Side-chain replacements in a minibinder against a Plasmodium protein kinase

The target, from a Plasmodium non-specific serine/threonine protein kinase: MSNIDTLINESFSAVDKNADGFISSIELVYALRCIGISPDSEYIYSEEYKVYSITEYSKIAKKHLGNSTPKEKVIESLKVLDKKDTGKLSVDILVFLVRTMSDILVEGDYQEFKKYIDPKNEEFISIPELADKILS

The starting design, a 90-residue minibinder: SSLRERVRDALEALRNGDPNVKVEDLIKLADEIIEEIEEAFRRGSKEWFKVLFLGIAFGAQIVYAIKKGYIPYDPEYSSYILAIAEYLNN

Predicted starting complex, target first:
Amino acid sequence: MSNIDTLINESFSAVDKNADGFISSIELVYALRCIGISPDSEYIYSEEYKVYSITEYSKIAKKHLGNSTPKEKVIESLKVLDKKDTGKLSVDILVFLVRTMSDILVEGDYQEFKKYIDPKNEEFISIPELADKILS
Amino acid sequence: SSLRERVRDALEALRNGDPNVKVEDLIKLADEIIEEIEEAFRRGSKEWFKVLFLGIAFGAQIVYAIKKGYIPYDPEYSSYILAIAEYLNN
Repeated sequence: MSNIDTLINESFSAVDKNADGFISSIELVYALRCIGISPDSEYIYSEEYKVYSITEYSKIAKKHLGNSTPKEKVIESLKVLDKKDTGKLSVDILVFLVRTMSDILVEGDYQEFKKYIDPKNEEFISIPELADKILS
Repeated sequence: SSLRERVRDALEALRNGDPNVKVEDLIKLADEIIEEIEEAFRRGSKEWFKVLFLGIAFGAQIVYAIKKGYIPYDPEYSSYILAIAEYLNN
């Protein structure tokens, strides 16, 4: 599972060595780094020896990551195009929209793009699969 | 932060109706996306495929935000964003 709450809980548990539900400012920095956040050094280190609960850590982590992972951000935006909420997008519609983005590509380039996203010629691609291709 | 990272952050801001989002920044970001596609294409890099799709996701999110009333329509939006708007209205 890749939702943000799972990342937060796992990173917190990894640094909460006493398992008492609280982490230090130093442990907070390590936990944030575990989930890909590089906080400015002065943001955390200027605090006195404050301890942070899972709730306080979650708030800080979400402030830096937002409420969603990079993949979830892309998925939610692609869902806007999914008018009937099927979980899939038409390859022909995607190619049509892509044609409107640049004047320097030619038909062969769009056909290469079509083969990249739909190598089995299934005419539809699932939104999570498309998001994976964007992020890979 | 990279262009792709800035675009992904904009997706979330647009979805949530962040009042700090400025239309001029969205138009500039859309132009940067197109420039990156063309630069990747000229390099022979397969990355232009990914940037194309990121651009489509960005345009879809802009149209969503316009429909929600979070940001205004602007005639300077790139033509692909207008194409997405037309698709979604039909």

The site is a largely helical surface with a hydrophobic centre, which includes target Leu81, Leu97, Val98, Met101, Phe113 and Ile134. Charged target residues such as Lys73, Glu76, Asp109 and Glu112 also belong to it. The binder lays helix 3 across the centre, while helix 1 meets the target around Lys73, helix 2 reaches the loop carrying Ser102, and helix 4 lies against Lys83 and Thr100.

All structures and binding outcomes here are computational estimates, and none has been measured. Each step is compared with the parent, the best design up to that point, and its replacements are carried forward only if it improves on that parent.

Step 1. E38K/Y64V/Y80A is predicted to bind far more weakly. In the parent, binder Glu38 hydrogen-bonds to target Ser102, binder Tyr64 rests on target Val80, and binder Tyr80 covers target Thr100 and Met101. The variant cannot be placed reliably, so its contacts are unknown. Removing both rings may cost considerable packing, but no single replacement can be blamed.

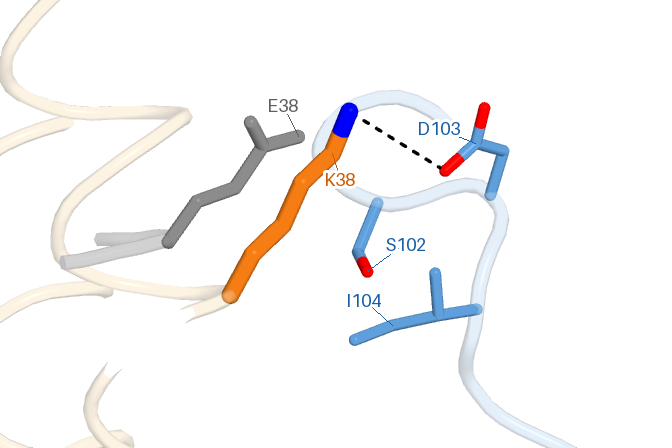
E38K beside target Ser102, Asp103 and Ile104, with the old side chain gray, the new one orange and target residues blue. These views use one predicted model apiece and draw its polar contacts as dashes; the text counts only contacts that most of the models share.

Step 2. I37E is much less likely to bind, by the model. Binder Ile37 only grazes target Met101, whereas the glutamate hydrogen-bonds to target Ser102. The binder also shifts, and helix 1 loses contacts with target Pro70, Lys73 and Val74. The new bond probably cannot repay the cost of putting a charge beside a hydrophobic surface.

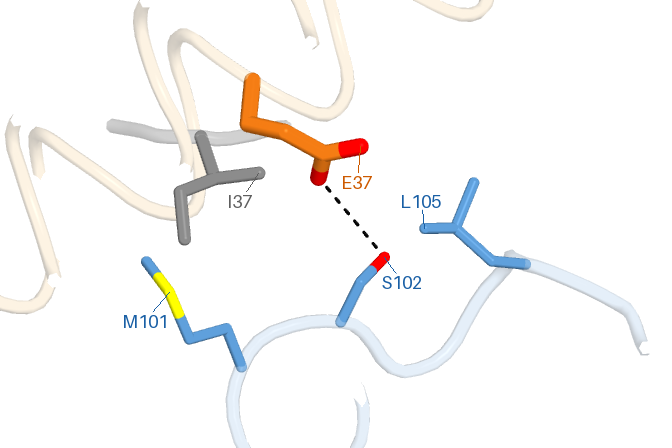
I37E with target Met101, Ser102 and Leu105.

Step 3. For W48L/K50F/F53S, the predicted effect is negative. Binder Phe53 sits among target Leu94, Phe113, Ile117, Leu130 and Ile134, of which serine reaches only Ile134. Binder Leu48 keeps target Leu105 but lets go of Asp109, and binder Phe50 lacks the lysine's hydrogen bond to target Ser136. Lost hydrophobic packing is a plausible cause, though the replacements are not tested separately.

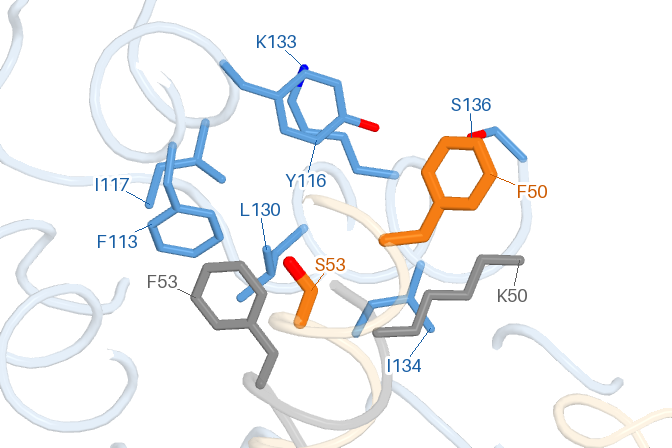
F53S and K50F near target Phe113, Tyr116, Ile134 and Ser136.

Step 4. E12W leaves predicted binding about the same. Binder Glu12 forms a salt bridge with target Lys73 and hydrogen bonds with target Asn67 and Ser68. Tryptophan instead lies against target His64, Ser68 and Lys73, and this packing may offset the lost polar bonds.

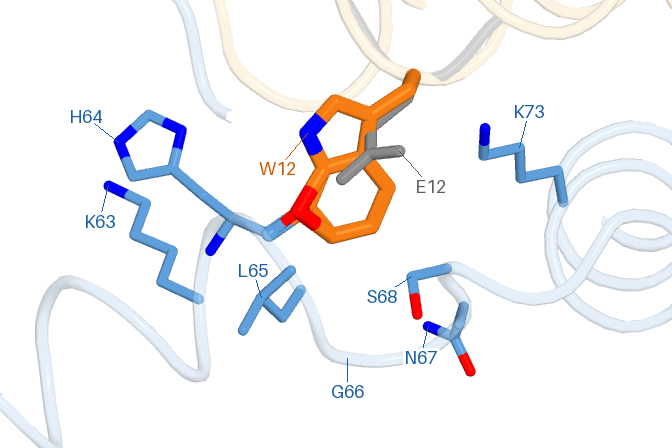
E12W near target His64, Ser68 and Lys73, with the old binder laid onto the new pose.

Step 5. I56F is predicted to weaken binding severely. The ring keeps the isoleucine's contacts with target Leu97, Val98 and Met101 and adds Leu94, but binder Glu12 and Ser79 lose hydrogen bonds to target Ser68 and Thr100, respectively. Extra bulk at this central position may keep the neighbouring helices from seating well.

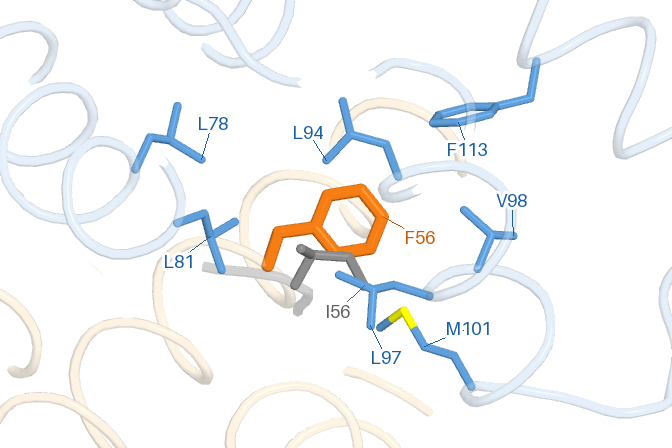
I56F among target Leu94, Leu97, Val98 and Met101.

Step 6. R8S/F41R/R42W is predicted to bind more tightly and becomes the parent. Binder Arg41 stays against target Leu105 and Asp109, as the phenylalanine does, and adds a salt bridge to Asp109. Binder Ser8 gives up most of the arginine's packing, binder Trp42 makes no lasting contact, and binder Arg4 gains a hydrogen bond to the backbone of target Ile134. The charge pair is an appealing explanation, but no variant isolates it.

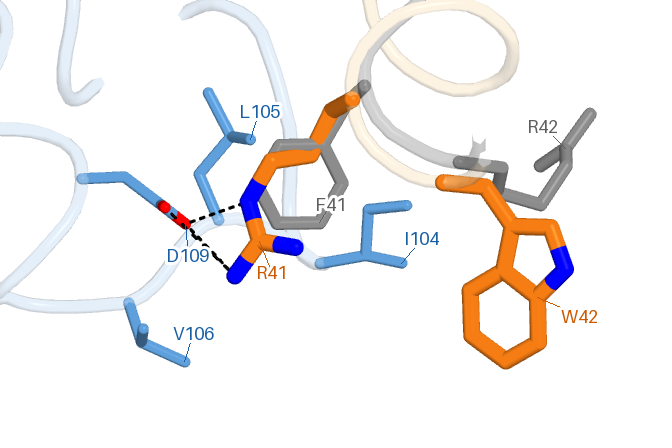
F41R and R42W with target Ile104, Leu105, Val106 and Asp109.

Step 7. With A60F, the design is predicted to bind far worse. The methyl group of binder Ala60 fits against target Val80 and Leu81, and with phenylalanine there the model finds no trustworthy arrangement of the complex. Most likely the helix runs too close to the target to admit a ring.

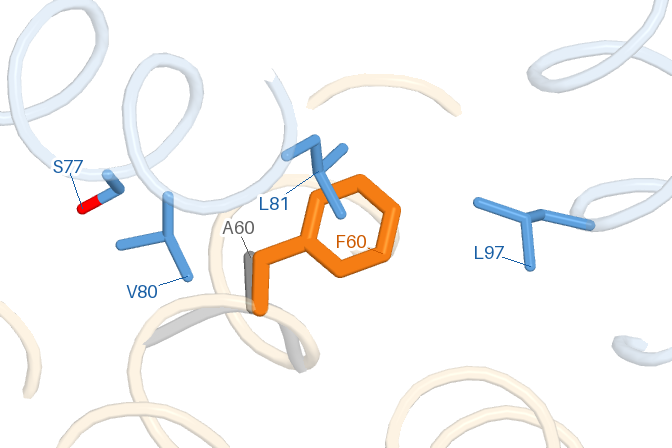
A60F laid onto the parent's pose, near target Ser77, Val80, Leu81 and Leu97.

Step 8. Y80W has a roughly neutral predicted effect. Tryptophan covers target Thr100 and Met101 just as tyrosine does, suggesting room for a larger ring. Elsewhere, binder Ile34 gains contact with target Met101, while binder Asp9 loses its salt bridge to target Lys73.

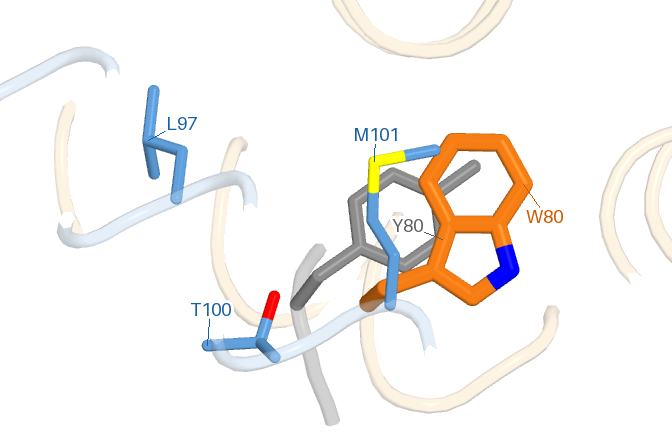
Y80W beside target Leu97, Thr100 and Met101.

Step 9. F53L is predicted to strengthen binding and is carried forward. Leucine retains target Phe113, Ile117, Leu130 and Ile134, dropping only Tyr116. Binder Glu12 gains a hydrogen bond to the backbone of target Asn67, and binder Lys50 leaves target Ile134. The contacts do not clearly explain the gain, though a smaller hydrophobic side chain may fit this pocket more comfortably.

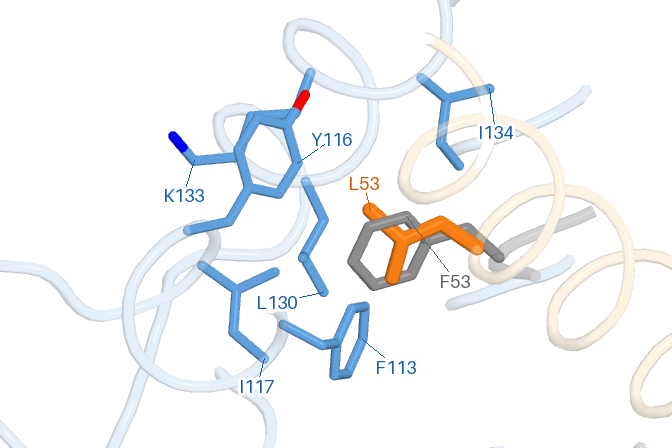
F53L among target Phe113, Tyr116, Ile117, Leu130 and Ile134.

Step 10. The predicted effect of E12Q/Q61Y/Y80I is strongly negative. Binder Gln12 makes only a hydrogen bond to target Lys73, in place of the salt bridge and the bonds to the target backbone. Binder Tyr61 touches target Ser77 without the glutamine's hydrogen bond, and binder Ile80 trades target Thr100 for Leu97. Binder Leu11 also loses target Lys73, Val74 and Ser77, which suggests that the combination loosens helix 1.

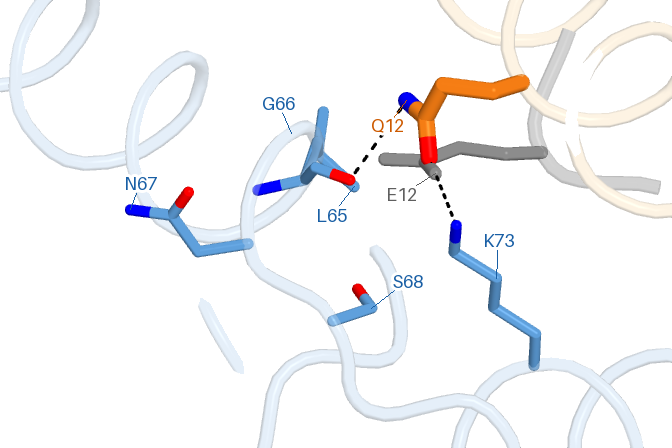
E12Q near target Gly66, Asn67, Ser68 and Lys73.

Step 11. R15Y is about as likely to bind as the parent, by the model. Binder Arg15 leans on target Glu76, which the tyrosine hardly reaches, so this contact appears to contribute little.

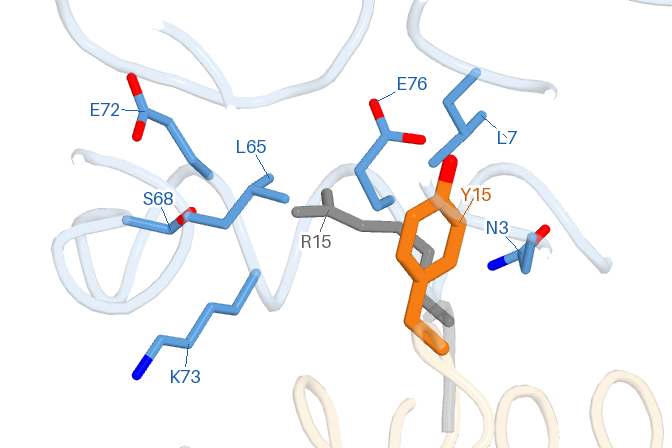
R15Y with target Glu72, Lys73 and Glu76.

Step 12. S79L/I84F/Y87E is predicted to bind worse. Binder Tyr87 lies against target Lys83 and Ile93, with a backbone hydrogen bond to Lys83, whereas glutamate meets only target Phe96. Binder Leu79 finds no stable partner. Binder Phe84 spreads over target Leu97 and Met101, both of which binder Ile56 loses. Either crowding or the missing tyrosine could be responsible.

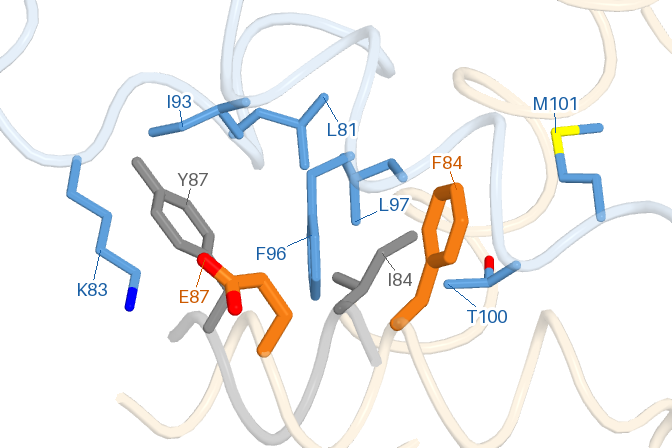
Y87E and I84F near target Lys83, Ile93, Phe96, Leu97 and Met101.

Step 13. L88P makes the design less likely to bind, by the model. Binder Leu88 rests on target Val80 and Lys83, and proline holds neither, although binder Asn89 picks up the lysine. Proline also lacks a backbone amide hydrogen and may distort the end of helix 4.

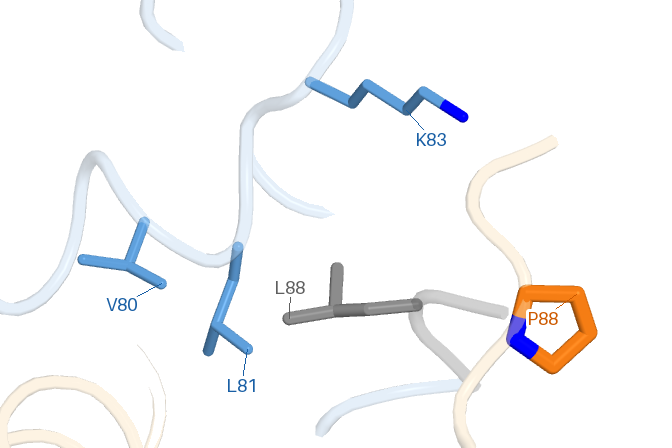
L88P beside target Val80, Leu81 and Lys83.

Step 14. Predicted binding is essentially unchanged by R15K. Lysine keeps the positive charge and forms a salt bridge with target Glu76, where the parent's arginine simply packs. Together with step 11, this suggests a tolerant position at which a salt bridge adds little.

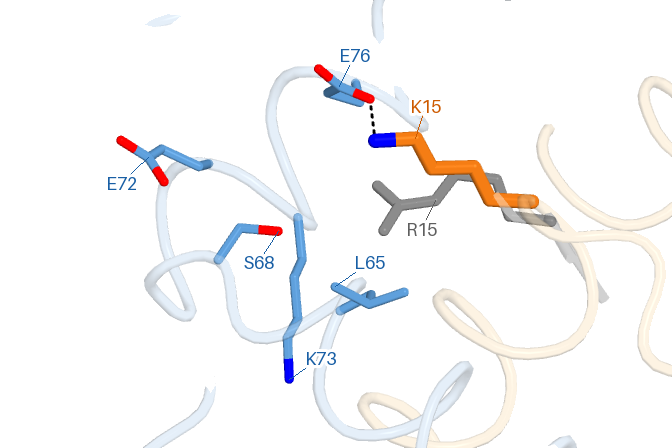
R15K with target Glu72, Lys73 and Glu76.

Step 15. Y80F is predicted to bind about as well as the parent. The ring still covers target Thr100 and Met101, so the tyrosine hydroxyl seems dispensable, consistent with the tolerance for tryptophan in step 8.

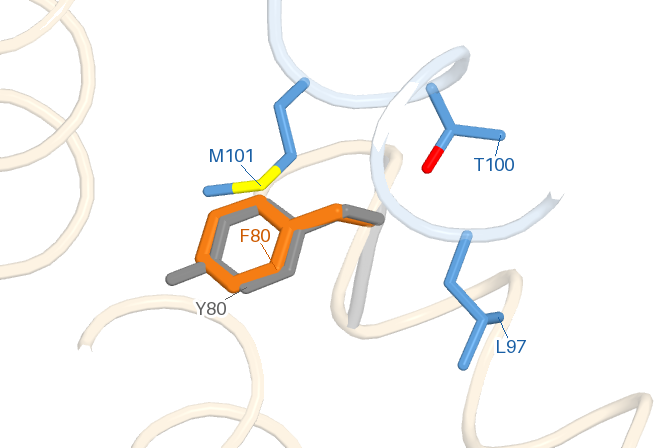
Y80F beside target Leu97, Thr100 and Met101.

Step 16. K50G makes little difference to predicted binding. Binder Lys50 touches and hydrogen-bonds to target Ser136, while glycine merely brushes target Lys133 and Ile134. A bond at the very end of the target chain may be too exposed to water to be worth much.

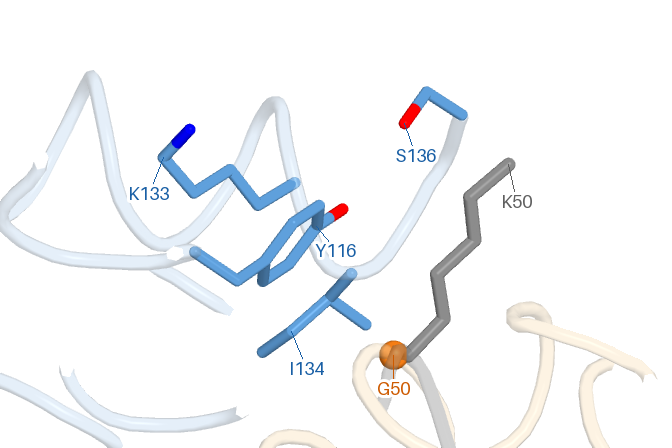
K50G near target Tyr116, Lys133, Ile134 and Ser136.

Step 17. With Q61M, predicted binding holds about level. Methionine stays against target Ser77 but lacks the glutamine's hydrogen bond to it. A flexible side chain of similar size appears to be enough.

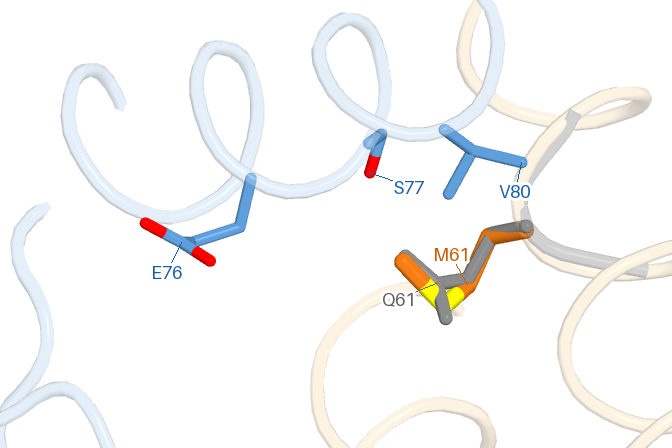
Q61M with target Glu76, Ser77 and Val80.

Step 18. L52A is predicted to bind better and becomes the parent. Binder Leu52 contacts target Val98, Met101 and Phe113, and alanine keeps only Val98. However, binder Trp48 now reaches target Val98 and Phe113, and binder Lys46 forms a salt bridge with target Glu112, although binder Ile56 loses target Val98 and Met101. Trimming one side chain may let its neighbours settle into a better fit.

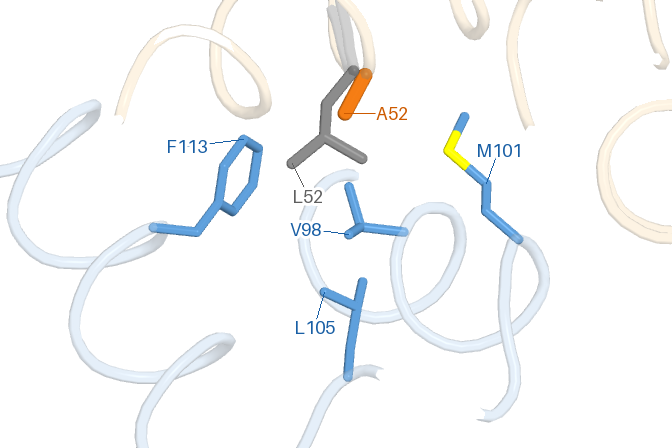
L52A among target Val98, Met101, Leu105 and Phe113.

Step 19. E38R has no clear predicted effect and is not kept. Arginine exchanges the glutamate's hydrogen bond to target Ser102 for a salt bridge with target Asp103, while staying against target Ile104. The loop seems to accept either charge, so charge reversal alone is an unlikely explanation for step 1.

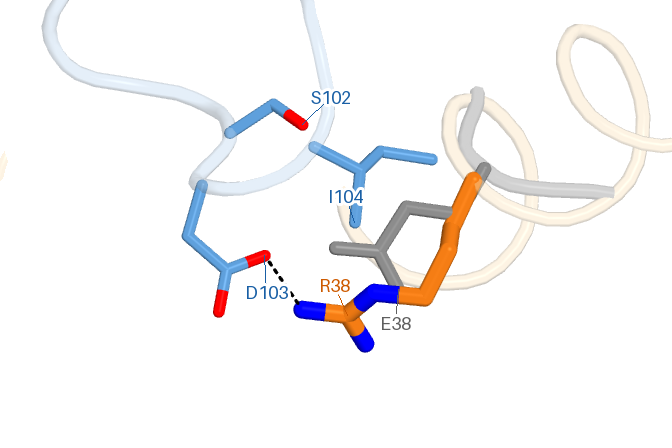
E38R beside target Ser102, Asp103 and Ile104.

The best design carries R8S/F41R/R42W/L52A/F53L and is predicted to bind far more tightly than the start: SSLRERVSDALEALRNGDPNVKVEDLIKLADEIIEEIEEARWRGSKEWFKVALLGIAFGAQIVYAIKKGYIPYDPEYSSYILAIAEYLNN

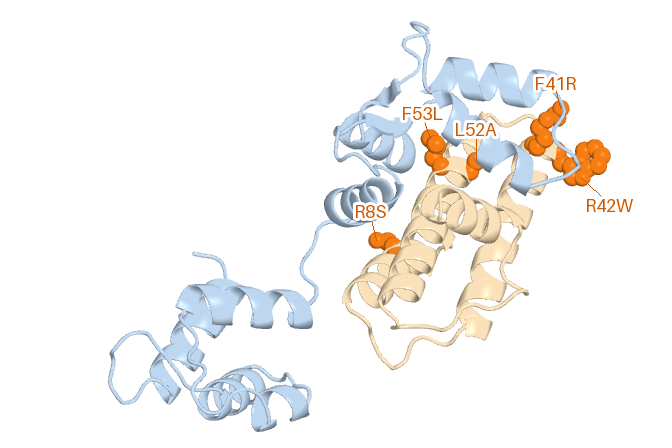
The whole final complex, with the target pale blue, the binder pale orange and the side chains that differ from the start as orange spheres.

The predictions favor a hydrophobic face on binder helix 3 whose side chains are closely matched in size to the site. Binder Trp48 and Phe49 supply rings near target Phe113, leucine suits position 53 in the adjoining pocket, and binder Ile56 meets target Leu94 and Leu97. Alanine is preferred to the larger residues compared with it at binder positions 52 and 60. On helix 4, the favored pattern is an aromatic ring at 80 over target Thr100 and Met101 and leucine at 88 against target Val80. Binder Ile84 and Tyr87 also look worth keeping, though they are only replaced together.

Around this centre, the best model pairs binder Arg41 and Lys46 with target Asp109 and Glu112, but neither bridge is tested alone. Binder positions 12, 15, 38, 50 and 61 each tolerate a change in chemistry. The predictions argue against phenylalanine at binder positions 56 and 60, a negative charge at 37, proline at 88, and removing several interface rings at once.